The target is a bacterial cupin type-2 domain-containing protein.

Target sequence: MPPSFGNLFAGLGCPVEGEVFEDLLRLGRLRIERILSSEYRDGELYDQSQDEWVCLLQGTARLWIDGETVRLEAGDYRFIPAHTPHRVLETSREPHCLWLAVHLHPEGGEEPVAPSE

Starting nanobody, numbered sequentially along the chain: EVQLVESGGGLVQPGGSLRLSCAASGFTIDSYAMAWFRQAPGKEREFVAESRNVYTKKYGASVVGRFTMSRDDSKNTVYLQMNSLRAEDTAVYYCAARDSQYSGAEYDYWGQGTLVTVSS

Every structure and every effect on binding here is a computer prediction, and nothing has been measured.

Problem: What does S103E, in CDR3, do to the starting nanobody?

Solution: It is predicted to be harmful. The replacement turns a small hydroxyl side chain into a longer, acidic one, but neither version docks convincingly, so no contact explains the result. The start remains the running best.

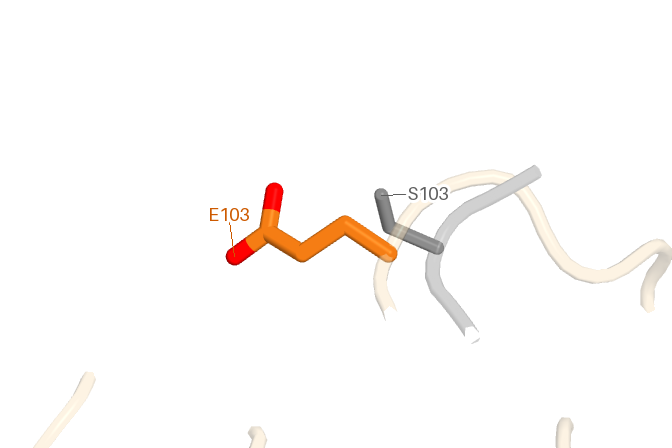
S103E, with the old binder laid onto the new pose and no target residue near enough to draw; close-ups show old side chains in gray, new ones in orange and target residues in blue. Dashes in these pictures mark polar contacts in a single prediction; some don't hold up in repeat predictions, and the text doesn't count them.

Problem: How does the starting nanobody fare with Y55L in CDR2?

Solution: Predicted binding diminishes. Leucine keeps some hydrophobic bulk while giving up tyrosine's ring and hydroxyl. With no dependable pose before or after, the cause is unknown, and Y55 stays.

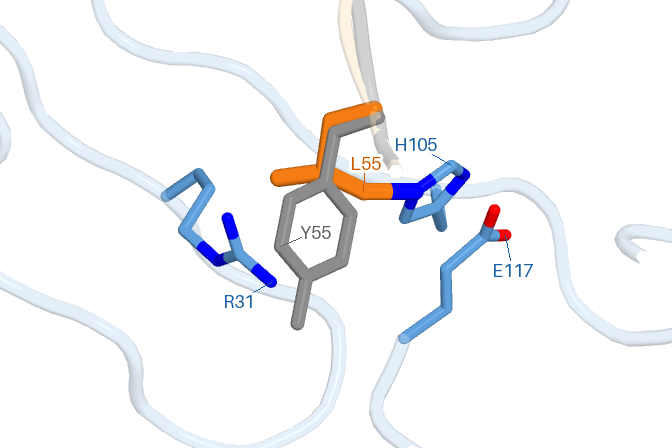
Y55L with target R31, H105 and E117, the old binder laid onto the new pose.

Problem: What follows from pairing Y59R in CDR2 with S103N in CDR3?

Solution: The pair is predicted to diminish binding. It trades an aromatic ring for a positive charge and a hydroxyl for an amide. The binder's placement remains uncertain, and neither replacement can be singled out or carried forward.

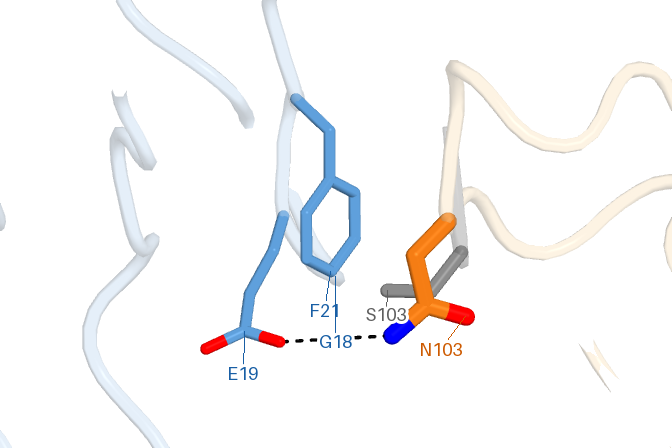
S103N with target G18, E19 and F21.

Problem: What happens when CDR2 takes both R52L and T56A?

Solution: This design is predicted to be harmful relative to the start. Both replacements strip out polar groups that could form hydrogen bonds, though without a reliable pose no particular lost bond can be blamed. The running best is unchanged.

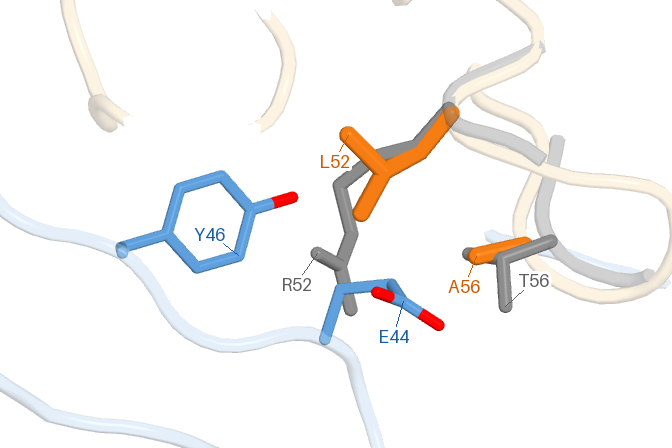
T56A and R52L with target E44 and Y46, the old binder laid onto the new pose.

Problem: How do V54T in CDR2 and Y102E in CDR3 act together?

Solution: They are predicted to diminish binding. Threonine is a polar counterpart of valine, and glutamate puts a flexible acid where a ring was. The design still finds no settled position on the target, so contacts offer no explanation, and both are dropped.

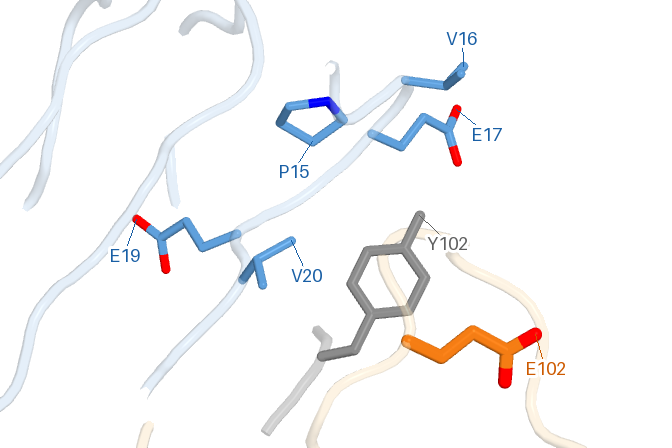
Y102E with target P15, V16, E17, E19 and V20.

Problem: What comes of asparagine in both CDR2 and CDR3, through T56N and S103N?

Solution: The prediction is that the combination is harmful. Each small hydroxyl side chain becomes a somewhat larger amide, and the docking stays too uncertain to interpret. The start is still the running best.

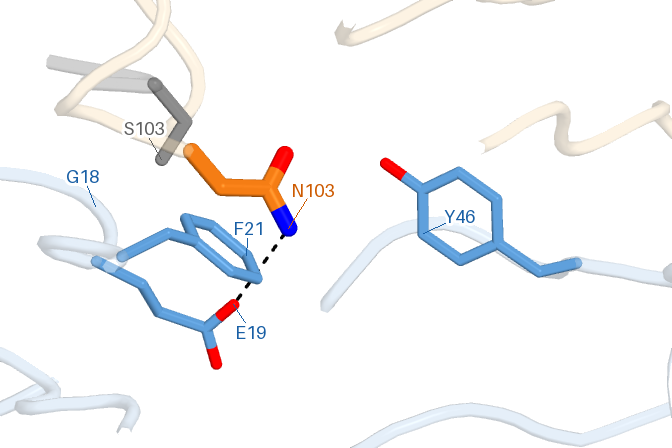
S103N with target G18, E19, F21 and Y46.

Problem: What is the effect of Y102D alone, in CDR3?

Solution: It is predicted to boost binding greatly, and this design becomes the running best. A credible pose now appears, although D102 itself only grazes target E19, V20 and F21. Those contacts do not explain the gain, and an acid has no charge attraction to E19. Perhaps a short side chain lets CDR3 settle along this target strand. That would fit the earlier result with the longer glutamate, though V54T clouds the comparison.

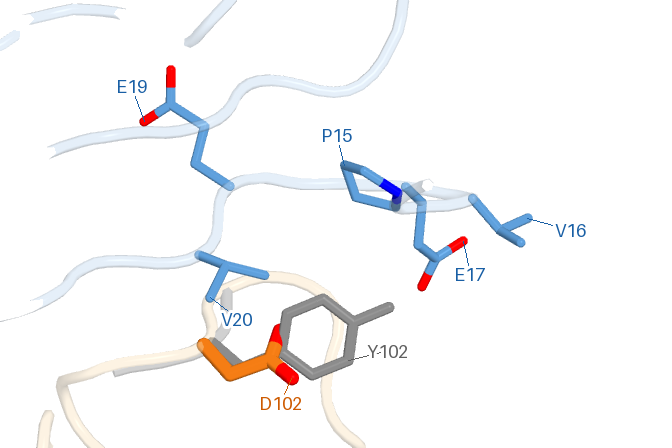
Y102D with target P15, V16, E17, E19 and V20.

Problem: With D102 in place, what do K57R in CDR2 and G104V in CDR3 do?

Solution: Predicted binding diminishes sharply. In the running best, binder K57 makes a backbone hydrogen bond with target D47 and a salt bridge with target E111, while binder G104 brushes target E17, G18 and E19. The new design has no reliable pose. Arginine preserves the charge, so valine's demand for room is a plausible cause, but the two are not separated. Neither is kept.

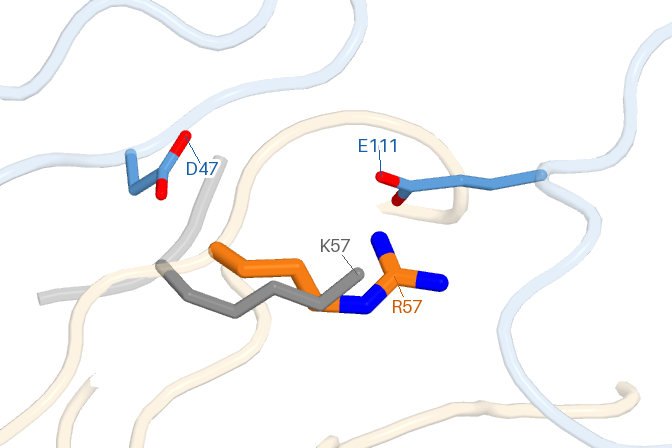
K57R with target D47 and E111.

Problem: How does the running best respond to K58F in CDR2 with D102R in CDR3?

Solution: The pair is predicted to be very harmful. Binder K58 lies against target E44 and Y46 and forms a salt bridge with E44, which phenylalanine cannot do. Arginine meanwhile reverses the charge and adds length where binder D102 lightly meets the target. Either could account for the pose becoming unreliable, and both are discarded.

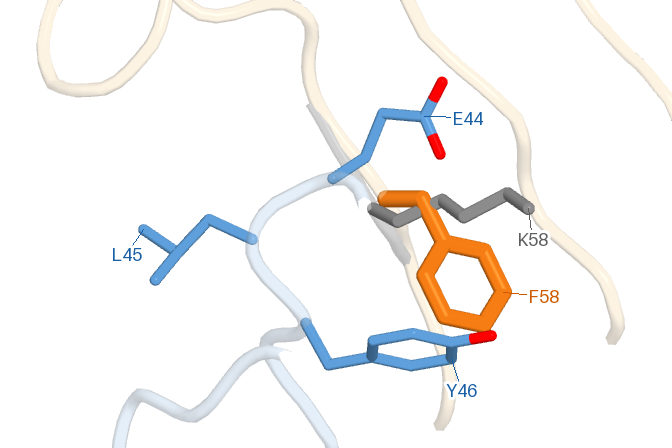
K58F with target E44, L45 and Y46, the variant laid onto the earlier design's pose.

Problem: What does S103E do in CDR3 now that its neighbor is D102?

Solution: This time it is predicted to be helpful, giving a new running best. Binder S103 already hydrogen-bonds with the backbone of target E19. E103 preserves that bonding, nestles against target G18, E19 and F21, and reaches a hydrogen bond with target Y46. Binder G104 also gains a backbone hydrogen bond with target E17. These additions apparently outweigh the like charge near E19. The contrast with the first design suggests that glutamate pays only once the loop is positioned.

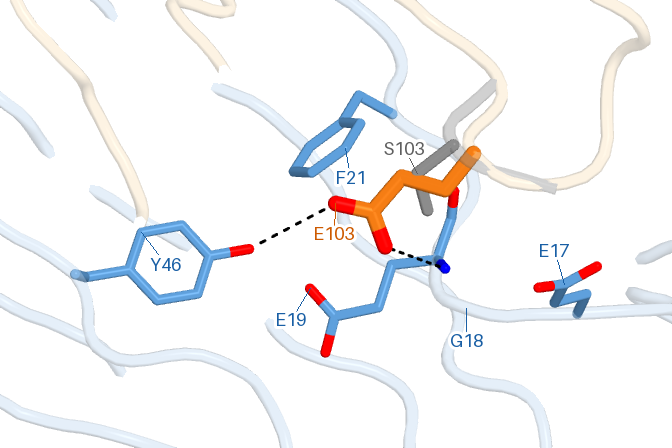
S103E with target E17, G18, E19, F21 and Y46.

Problem: What happens when A33S in CDR1 and K57M in CDR2 are added?

Solution: Together they are predicted to boost binding, and both enter the running best. Binder position 33 has no steady target contact as alanine or serine. Binder K57, which by now lacks its salt bridge, holds target D47 through the backbone, and methionine does the same. Elsewhere, binder V54 stops resting on target E110. The contacts do not explain the gain, and neither replacement can claim it alone.

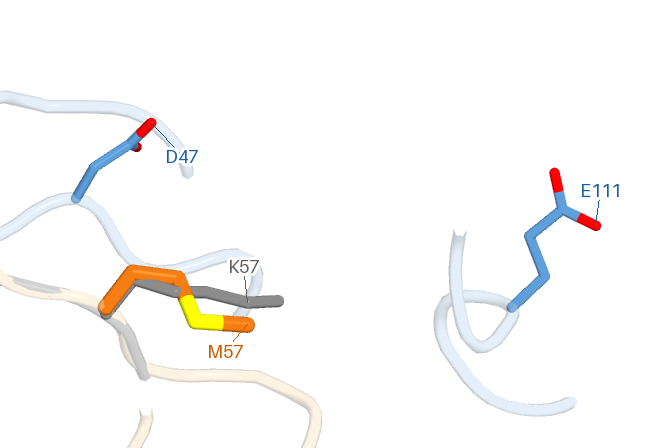
K57M with target D47 and E111.

Problem: How does Q101G, in CDR3, affect the running best?

Solution: It is predicted to diminish binding. Binder Q101 pairs its backbone with target F21, packs against that residue and hydrogen-bonds to target D23. Glycine retains only the backbone pairing, so the missing side-chain contacts are the likely cost. Q101 stays.

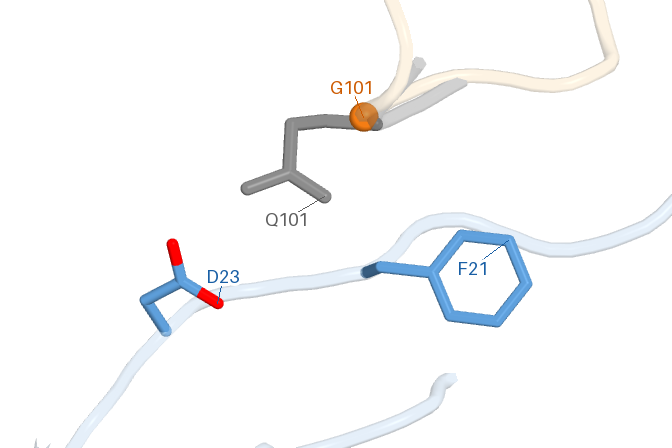
Q101G with target F21 and D23.

Problem: What about G104H on its own, also in CDR3?

Solution: The replacement is predicted to be strongly harmful and is not kept. The backbone hydrogen bond from binder G104 to target E17 gives way to a glancing contact. Binder K58 also loses its salt bridge with target E44, and binder E103 its hydrogen bond with target Y46. The loop probably needs glycine's small size or flexibility here, which also fits the design containing G104V.

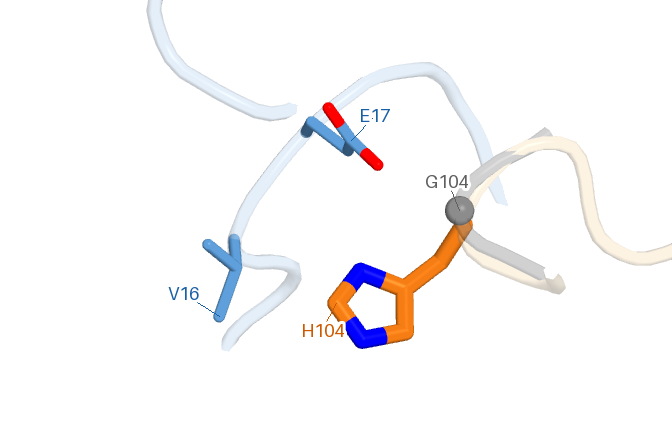
G104H with target V16 and E17.

Problem: What does a large aromatic side chain do in CDR3, as Q101W?

Solution: Binding is predicted to diminish steeply. Tryptophan keeps the backbone pairing with target F21 and packs against target F21 and D23, but the hydrogen bond to D23 is gone. Glycine loses that bond too, suggesting that glutamine's amide matters, and the ring's bulk may add a further penalty. The running best keeps Q101.

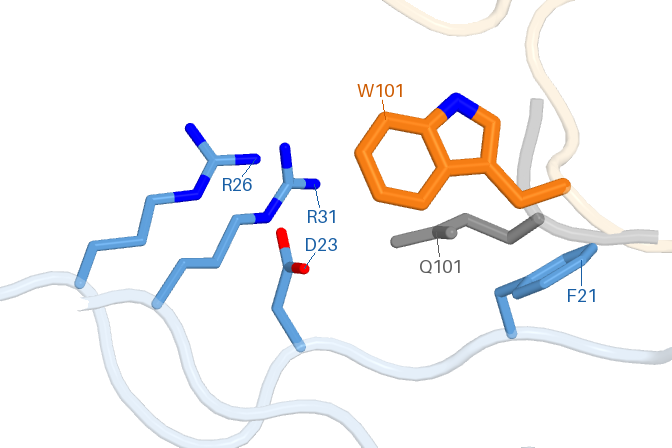
Q101W with target F21, D23, R26 and R31.

Problem: What results from R52D together with T56H in CDR2?

Solution: The two are predicted to be severely harmful, and are left behind. Binder R52 leans on target F21 and forms a salt bridge with target E33, while binder T56 fits against target Y46 and Q48 and hydrogen-bonds to target Q50. Afterward the docking is no longer credible. Aspartate would face a like charge and histidine may crowd the threonine site, but their shares are unknown.

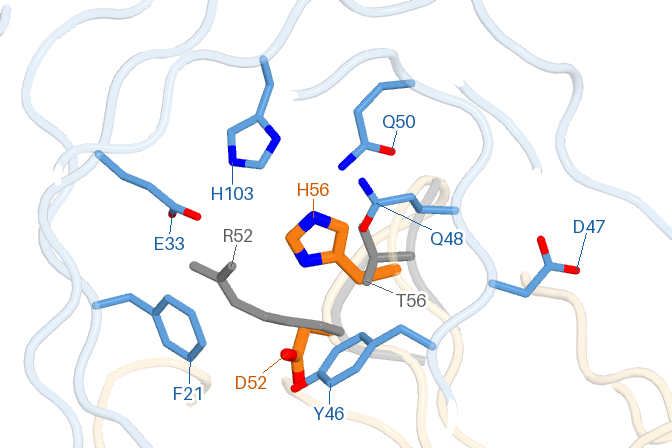
T56H and R52D with target F21, E33, Y46, D47, Q48, Q50 and H103, the variant laid onto the earlier design's pose.

Problem: How does the single CDR2 replacement T56I fare?

Solution: It is predicted to diminish binding greatly, so T56 stays. No dependable pose remains. Isoleucine is branched like threonine, but is larger and lacks the hydroxyl for bonding to target Q50. The site beside target Y46 and Q48 seems to need both compactness and that hydroxyl, consistent with the paired designs carrying alanine, asparagine or histidine there.

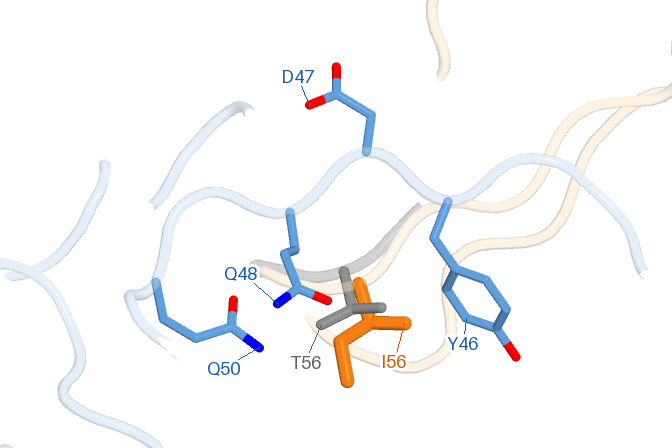
T56I with target Y46, D47, Q48 and Q50, the variant laid onto the earlier design's pose.

Problem: What do the neighboring CDR3 replacements E103V and G104L do?

Solution: Their predicted effect is very harmful, and neither is adopted. Binder E103 and G104 hold the backbone of target E19 and E17, and the new design cannot be placed with confidence. Valine cannot reproduce glutamate's hydrogen bond to target Y46, and leucine adds bulk where histidine alone is already costly. Either or both may be responsible.

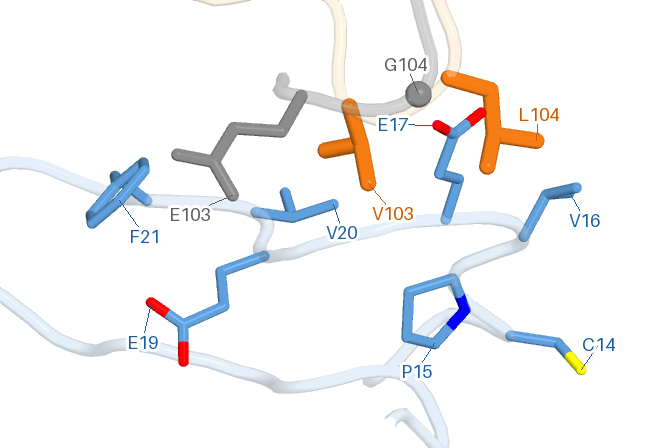
E103V and G104L with target C14, P15, V16, E17, E19, V20 and F21, the variant laid onto the earlier design's pose.

Problem: What is the outcome of K58N in CDR2 with D102E in CDR3?

Solution: This pair is predicted to diminish binding sharply, leaving the running best as it is. The pose again becomes uncertain. Asparagine lacks the charge and reach that binder K58 brings to target E44 and Y46. Glutamate keeps the charge of binder D102, which only skims target E19 and V20, but lengthens it. The lost salt bridge is a plausible cause, though the extra length may also matter.

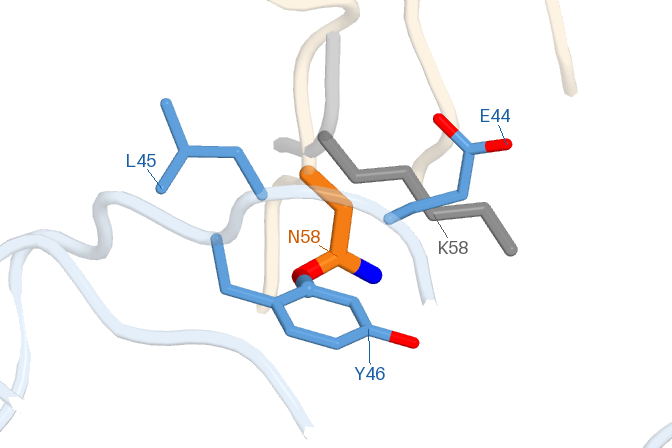
K58N with target E44, L45 and Y46.

The best design overall carries A33S, K57M, Y102D and S103E. It is predicted to bind far better than the start, with a confidently modelled interface.

Final sequence: EVQLVESGGGLVQPGGSLRLSCAASGFTIDSYSMAWFRQAPGKEREFVAESRNVYTMKYGASVVGRFTMSRDDSKNTVYLQMNSLRAEDTAVYYCAARDSQDEGAEYDYWGQGTLVTVSS

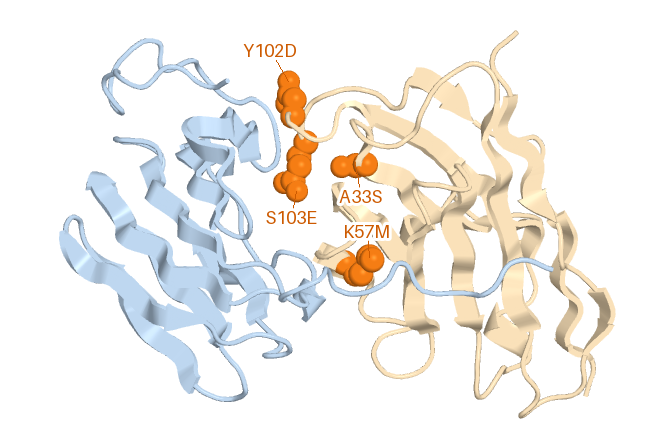
The whole final complex, with the target in pale blue, the binder in pale orange and side chains that differ from the start as orange spheres.

For this target, the predictions favor a binder that pairs its backbone with two stretches of chain. In CDR2, binder Y55, M57 and Y59 hydrogen-bond with the backbone of target S49, D47 and L45. In CDR3, binder Q101, E103 and G104 do so with target F21, E19 and E17. Packing completes the interface, with binder Y55 against target H105 and P106, and framework F47 and V64 against target E44 and L45.

The favored binder side chains are positive at 52 and 58, facing target E33 and E44, although those positions are only changed in pairs. Position 56 suits a compact hydroxyl for target Q50, 101 an amide for target D23, and 103 a glutamate reaching target Y46. Position 57 can do without a charge. Aspartate at 102 brings the large predicted gain despite little direct contact, and glutamate at 103 is predicted to help only after that replacement. The predictions argue against bulk at 104, longer side chains at 102, loss of the salt bridges, and hydrophobic replacements for the hydrogen-bonding side chains at 56 and 101.